Engineer: What is the target, and where is its site?

Analyst: It is a protein containing a pyridoxamine 5'-phosphate oxidase N-terminal domain. The site is mostly loops, with some helix and strand. All structures and binding effects here are computed, not measured.

Engineer: The target sequence is: MITQEMKDLINNQLAMVATVDAKGQPNIGPKRSMRLWDDKTFIYNENTDGQTRINIEDNGKIEIAFVDRERLLGYRFVGTAEIQTEGAYYEAAKKWAQGRMGVPKAVGIIHVERIFNLQSGANAGKEINSESN

The starting nanobody is: QVQLQESGGGLVQAGGSLRLSCAASGSISFIFLMGWYRQAPGKEREFVATIEFGDNKNYADSVKGRFTISRDNAKNTVYLQMNSLKPEDTAVYYCAVYAELPGSTIGGKDYWGQGTQVTVSS

Predicted complex (target, then binder):
């Protein structure tokens, strides 16, 4: 379950996106358009044919981290991603891009499976259960 | 703050070529995306081309095959080579960058140039 604290980080911090190729080589890069579609789903605007897209199309494995360096808060979202070039997600990506740089070639859709705490303290590194908000 | 300096606009005959340049200066941590937009009188600003740091490119359908975007990361400069120009390409061309400034926690912003006029006569 995605809490308000998580939503605040999602809305105000740059998403760092990790993917992996078929040979196990990690890739990490930012996606400023990463945002919630619903409580279990992120979308992002894929403006290019870069490595993130290539890796998602190959195997769908993905993780997303949001970190606030000043408050030392963070969350990591683990899931499976897919790429679409039409449909409701893609229309939302085009709408999001209005007035902003970038034109989506595609939309990335991330189905969240697990959430982990990244902040220091007693809960550092622990998985966050979806039973409560 | 980021300053964008566009150059290379002007008047050209249909079928001709122009090369636009835009240098980004100021206190910049990283430029994620650079690009060109254009606006003809009485119309909305429209996308022309963008290029990522890793050289991945995207073009509007109306310019594919005629325009080429490139960037020089050492100079923080983006270029637009415009070939086979048509009267319909007449517009003010705006350089834009998506960049992060040092010490920022807000994930970067879009910055826009003042525009350079391109006029293609028949």

Numbering is sequential along each chain, not an antibody scheme. Mutations are always in the binder, and each variant is compared with the reference, the best design so far.

Tell me what N56D with V97E does to affinity.

Analyst: It lowers predicted affinity. CDR2's Asn56 rests against target Thr48, and CDR3's Val97 grazes target Met101. The variant has no reliable placement, so trouble from the added negative charges is only an inference.

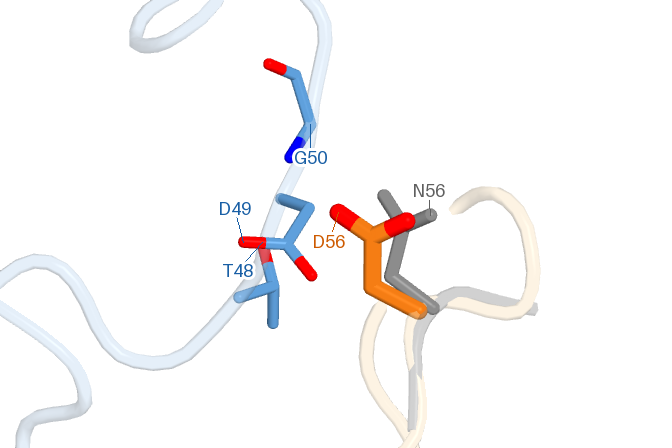
N56D overlaid on the earlier pose near target Thr48, Asp49 and Gly50, with the old side chain gray, the new orange and the target blue. Dashes in these pictures mark polar contacts in a single prediction; the text follows the consensus of the predictions, so the two can differ.

Engineer: What's the verdict on L33M with T105G?

Analyst: Unfavorable: weaker predicted binding. In the reference, CDR1's Leu33 meets target Met101 and CDR3's Thr105 meets target Glu70. The variant's position is uncertain, leaving the cause open.

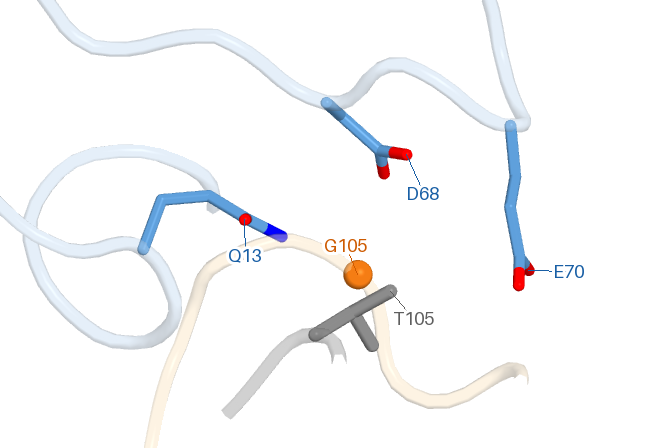
T105G with target Gln13, Asp68 and Glu70.

Engineer: Does E100I with G107K in CDR3 improve the fit?

Analyst: Yes, predicted binding improves, making this the reference. Both original residues brush target Leu14. Ile100 finds no steady partner, but Lys107 hydrogen-bonds to the target's Ile10 backbone and lies against Asn12 and Gln13. Lysine's reach may help, though neither mutation is isolated.

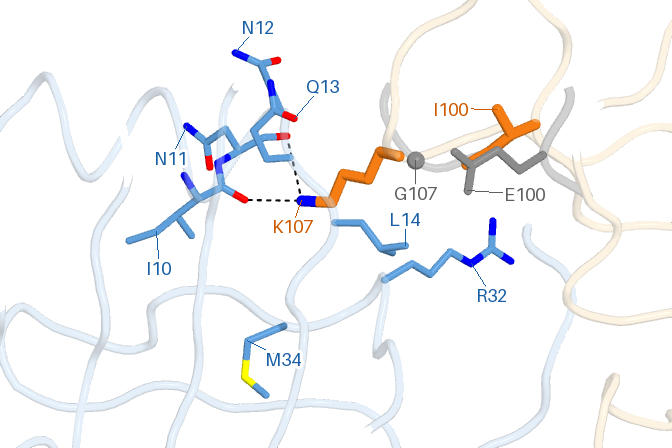
G107K and E100I with target Ile10 through Leu14, Arg32 and Met34.

Engineer: Is L33Y with N56D likely to gain or lose affinity?

Analyst: Likely to lose a great deal. Leu33 and Asn56 normally touch target Met101 and Thr48, and the variant docks unreliably. Tyrosine might crowd the methionine, but aspartate could also contribute.

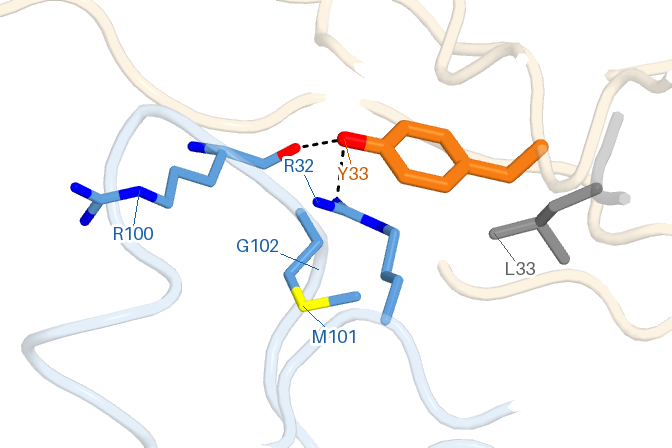
L33Y with target Arg32, Arg100, Met101 and Gly102.

Engineer: Does L33Y with K107R bind less or more avidly than the reference?

Analyst: Far less avidly, by prediction. No dependable arrangement replaces Leu33's contact with target Met101 or Lys107's bond to target Ile10. Arginine keeps the charge but changes the shape; tyrosine's recurrence also makes it suspect.

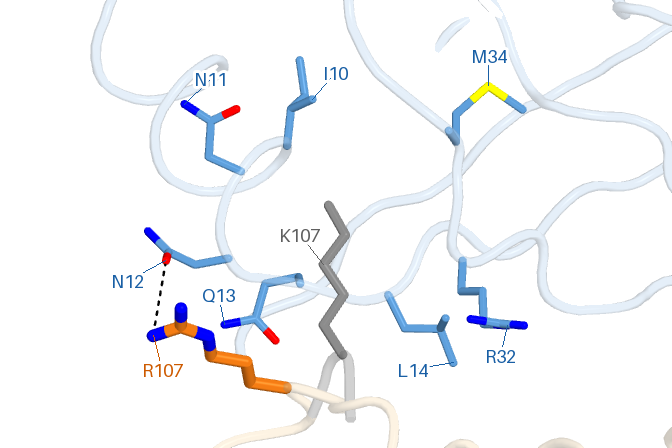
K107R with target Ile10 through Leu14, Arg32 and Met34.

Engineer: Tell me what E52G with A96V does to affinity.

Analyst: It sharply lowers predicted affinity. CDR2's Glu52 leans on target Thr48, and CDR3's Ala96 on target Met101. Glycine removes a side chain and valine may crowd its neighbors, but the uncertain docking confirms neither explanation.

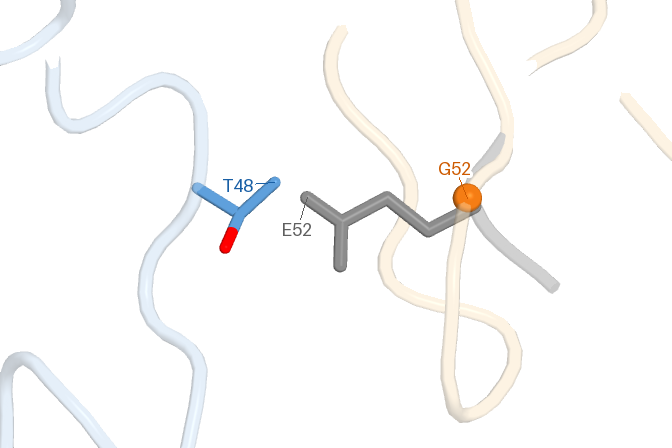
E52G overlaid on the earlier pose near target Thr48.

Engineer: What's the verdict on L33I with Y98I?

Analyst: Unfavorable: weaker predicted binding. Ile33 still meets target Met101, while Ile98 in CDR3 keeps tyrosine's contact with target Arg32 and adds Met101. The contacts don't explain the decline, though a flat ring may suit arginine better.

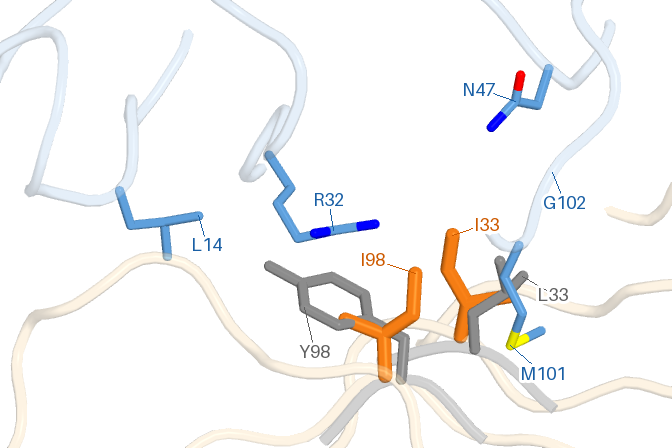
Y98I and L33I with target Leu14, Arg32, Asn47, Met101 and Gly102.

Engineer: Does L33E with N58V improve complementarity?

Analyst: No, predicted binding is about unchanged, so the reference stays. Unlike leucine, Glu33 only skims target Met101, along with Arg32. CDR2's Asn58 hydrogen-bonds to the target's Asn47 and Val103 backbones and touches Lys105; valine instead meets Thr48. Gains may offset losses.

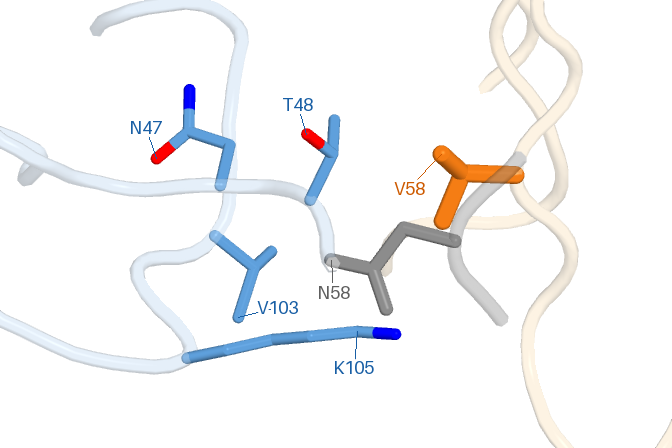
N58V with target Asn47, Thr48, Val103 and Lys105.

Engineer: Is G35I with K107V likely to gain or lose affinity?

Analyst: Likely to lose heavily, with no trustworthy docking. CDR1's Gly35 sits at the edge of target Met101, where isoleucine may not fit. Valine's side chain cannot make Lys107's hydrogen bond to target Ile10. Either could matter.

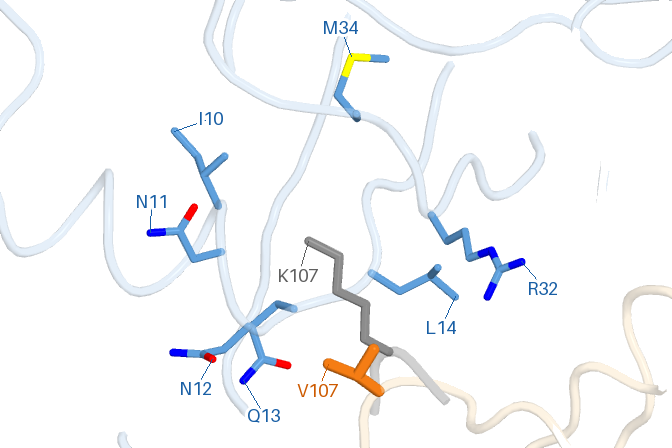
K107V overlaid on the earlier pose near target Ile10 through Leu14, Arg32 and Met34.

Engineer: Does L33M with I106S bind less or more avidly?

Analyst: More avidly in the prediction, and both carry forward. Met33 keeps leucine's contact with target Met101 and adds Gly102, perhaps through greater flexibility. CDR3's Ile106 grazes target Asn12, Gln13 and Leu14; serine grazes only Asn12, and may help by exposing less hydrophobic surface.

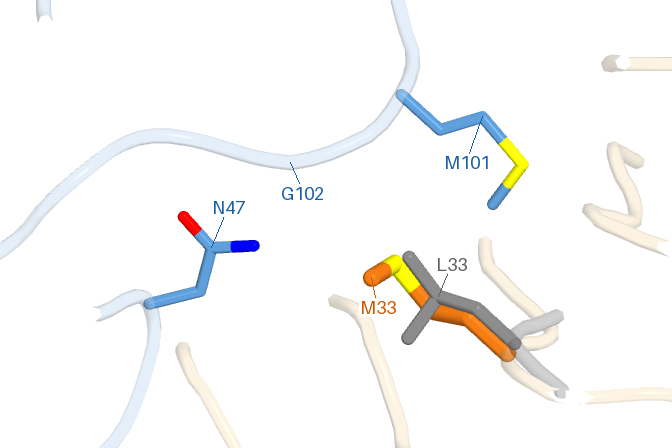
L33M with target Asn47, Met101 and Gly102.

Engineer: Tell me what A99V with T105G does to affinity.

Analyst: It raises predicted affinity, giving a new reference. CDR3 position 99 has no steady target contact either way. Thr105 now only brushes target Gln13, whereas glycine's backbone hydrogen-bonds to it. Ile100 gains target Leu14 as Phe32 loses it, and Tyr37 loses target Met101. The loop may be resettling. L33M and T105G fared worse in the starting design, so context apparently matters.

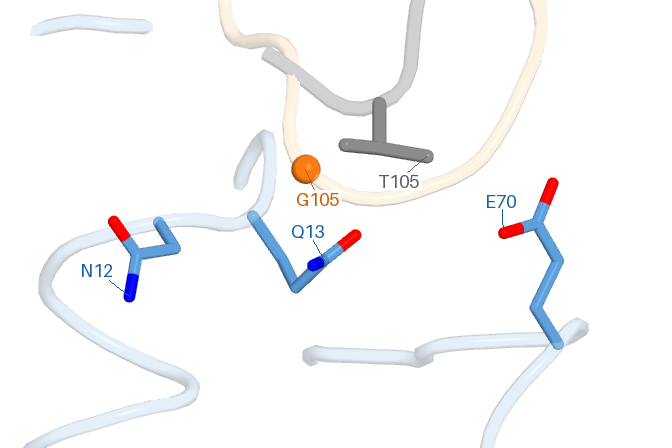
T105G with target Asn12, Gln13 and Glu70.

Engineer: What's the verdict on F32P with E52N?

Analyst: Strongly unfavorable: much weaker predicted binding. CDR1's Phe32 covers target Pro30 and Glu52 meets target Thr48; neither smaller replacement holds a contact. Asn58 also loses target Val103 and Lys105, and Ile100 loses target Leu14, suggesting wider loosening.

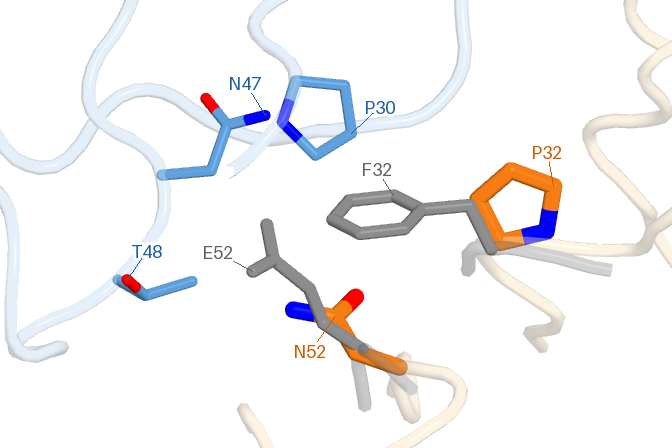
E52N and F32P with target Pro30, Asn47 and Thr48.

Engineer: Does E52Y with V97F improve the fit?

Analyst: No, predicted binding worsens greatly. Aromatic rings replace Glu52 against target Thr48 and Val97 beside target Met101. Crowding is plausible, but the variant cannot be placed with confidence.

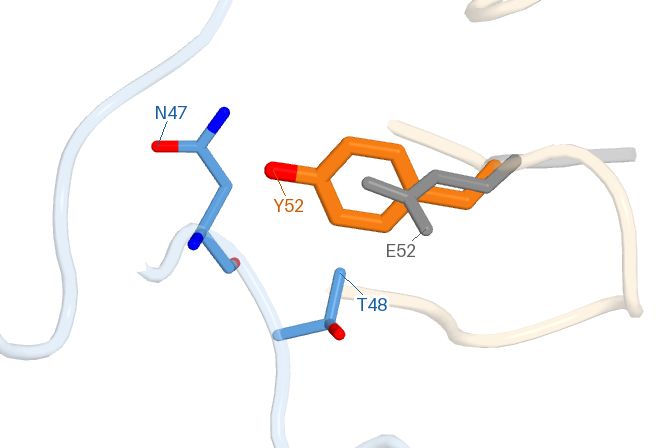
E52Y overlaid on the earlier pose near target Asn47 and Thr48.

Engineer: Is F32H with N58Q likely to gain or lose affinity?

Analyst: Likely to lose substantially. His32 lets go of target Pro30, and Gln58 loses asparagine's backbone bonds and its contact with target Lys105. The binder shifts, also releasing target Thr48 and Leu14. Since Val58 was tolerated alongside Glu33, those lost bonds alone seem insufficient; the more polar ring at 32 may matter.

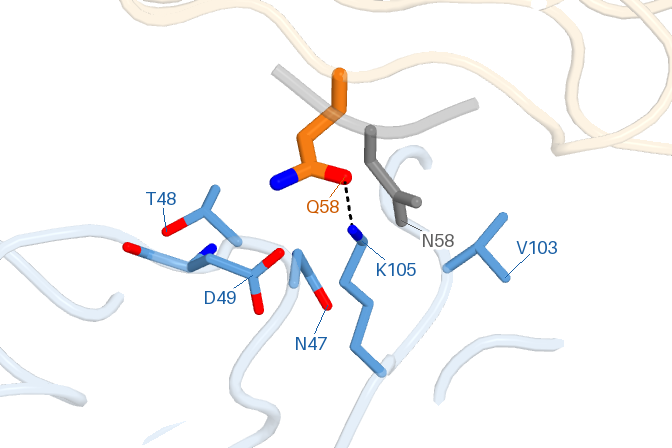
N58Q with target Asn47, Thr48, Asp49, Val103 and Lys105.

Engineer: Does K57T bind less or more avidly?

Analyst: More avidly, as modelled, and it becomes the reference. CDR2's Lys57 just reaches target Lys105; threonine lightly touches that and Thr48. Such faint contacts explain little, but removing a positive charge near another may ease repulsion.

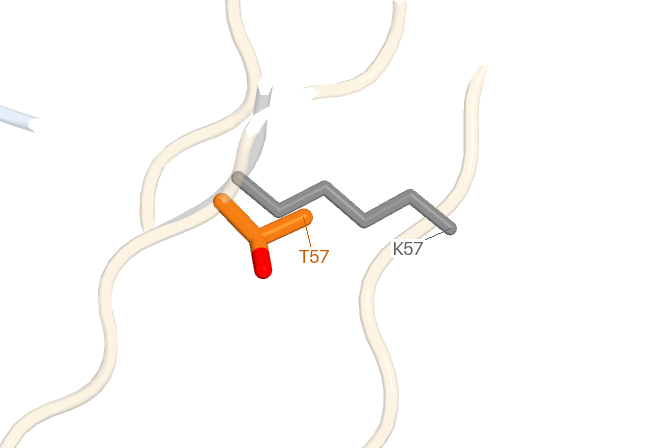
K57T, with no target residue close enough to draw.

Engineer: Tell me what D110Y does to affinity.

Analyst: It greatly lowers predicted affinity. CDR3's Asp110 forms a salt bridge with target Arg32 and hydrogen-bonds to the target's Met101 backbone. Tyrosine hydrogen-bonds to Arg32 and touches target Arg100 and Met101, but loses the charge pairing and backbone bond. Phe32 and Lys107 gain contacts, while Ile100 loses target Leu14 and Pro30, and Ser104 loses target Asp68. Aspartate probably anchors the loop.

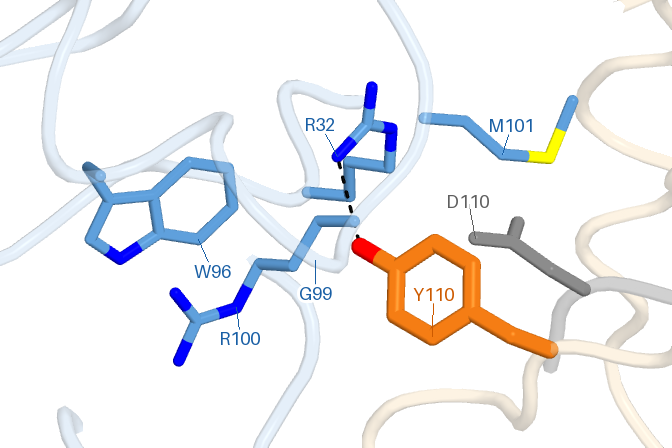
D110Y with target Arg32, Trp96, Gly99, Arg100 and Met101.

Engineer: Which design is best overall?

Analyst: The one carrying L33M, K57T, A99V, E100I, T105G, I106S and G107K. It is predicted to bind far better than the start, with a confidently modelled interface.

Its sequence is: QVQLQESGGGLVQAGGSLRLSCAASGSISFIFMMGWYRQAPGKEREFVATIEFGDNTNYADSVKGRFTISRDNAKNTVYLQMNSLKPEDTAVYYCAVYVILPGSGSKGKDYWGQGTQVTVSS

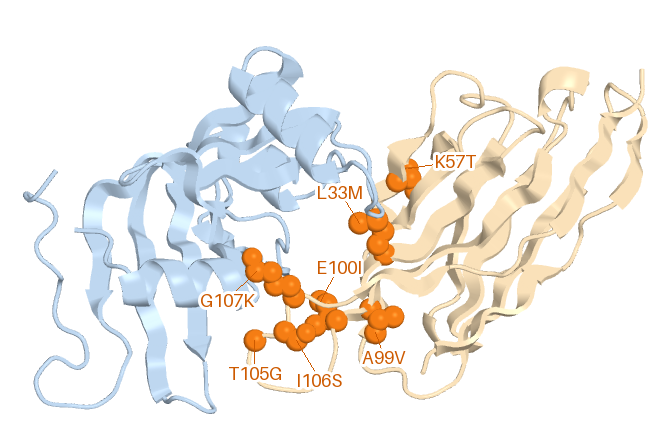
The final complex, with the target pale blue, the binder pale orange and changed side chains as orange spheres.

Engineer: What does this target want from a binder?

Analyst: The predictions favor enclosing target Met101 with the binder's Met33, Tyr37, Ala96 and Trp112, with Phe47 against target Val103. They favor a carboxylate at binder 110 for target Arg32, with Tyr98 alongside, and hydrophobic Phe32 and Ile100 over the target's Pro30 and Leu14 patch.

In CDR3, they favor Lys107 reaching the target's Ile10 backbone, Gly105 bonding to target Gln13, and Ser104 bonding to target Asp68. In CDR2, they favor Glu52 and Asn56 against target Thr48, uncharged threonine at 57, and Asn58 for backbone bonds, though valine there appears tolerable.

They disfavor tyrosine at binder 110 and, less certainly because those mutations come in pairs, tyrosine at 33, added bulk at 35, 96 or 97, and replacing Phe32, Glu52, Asn56 or Lys107.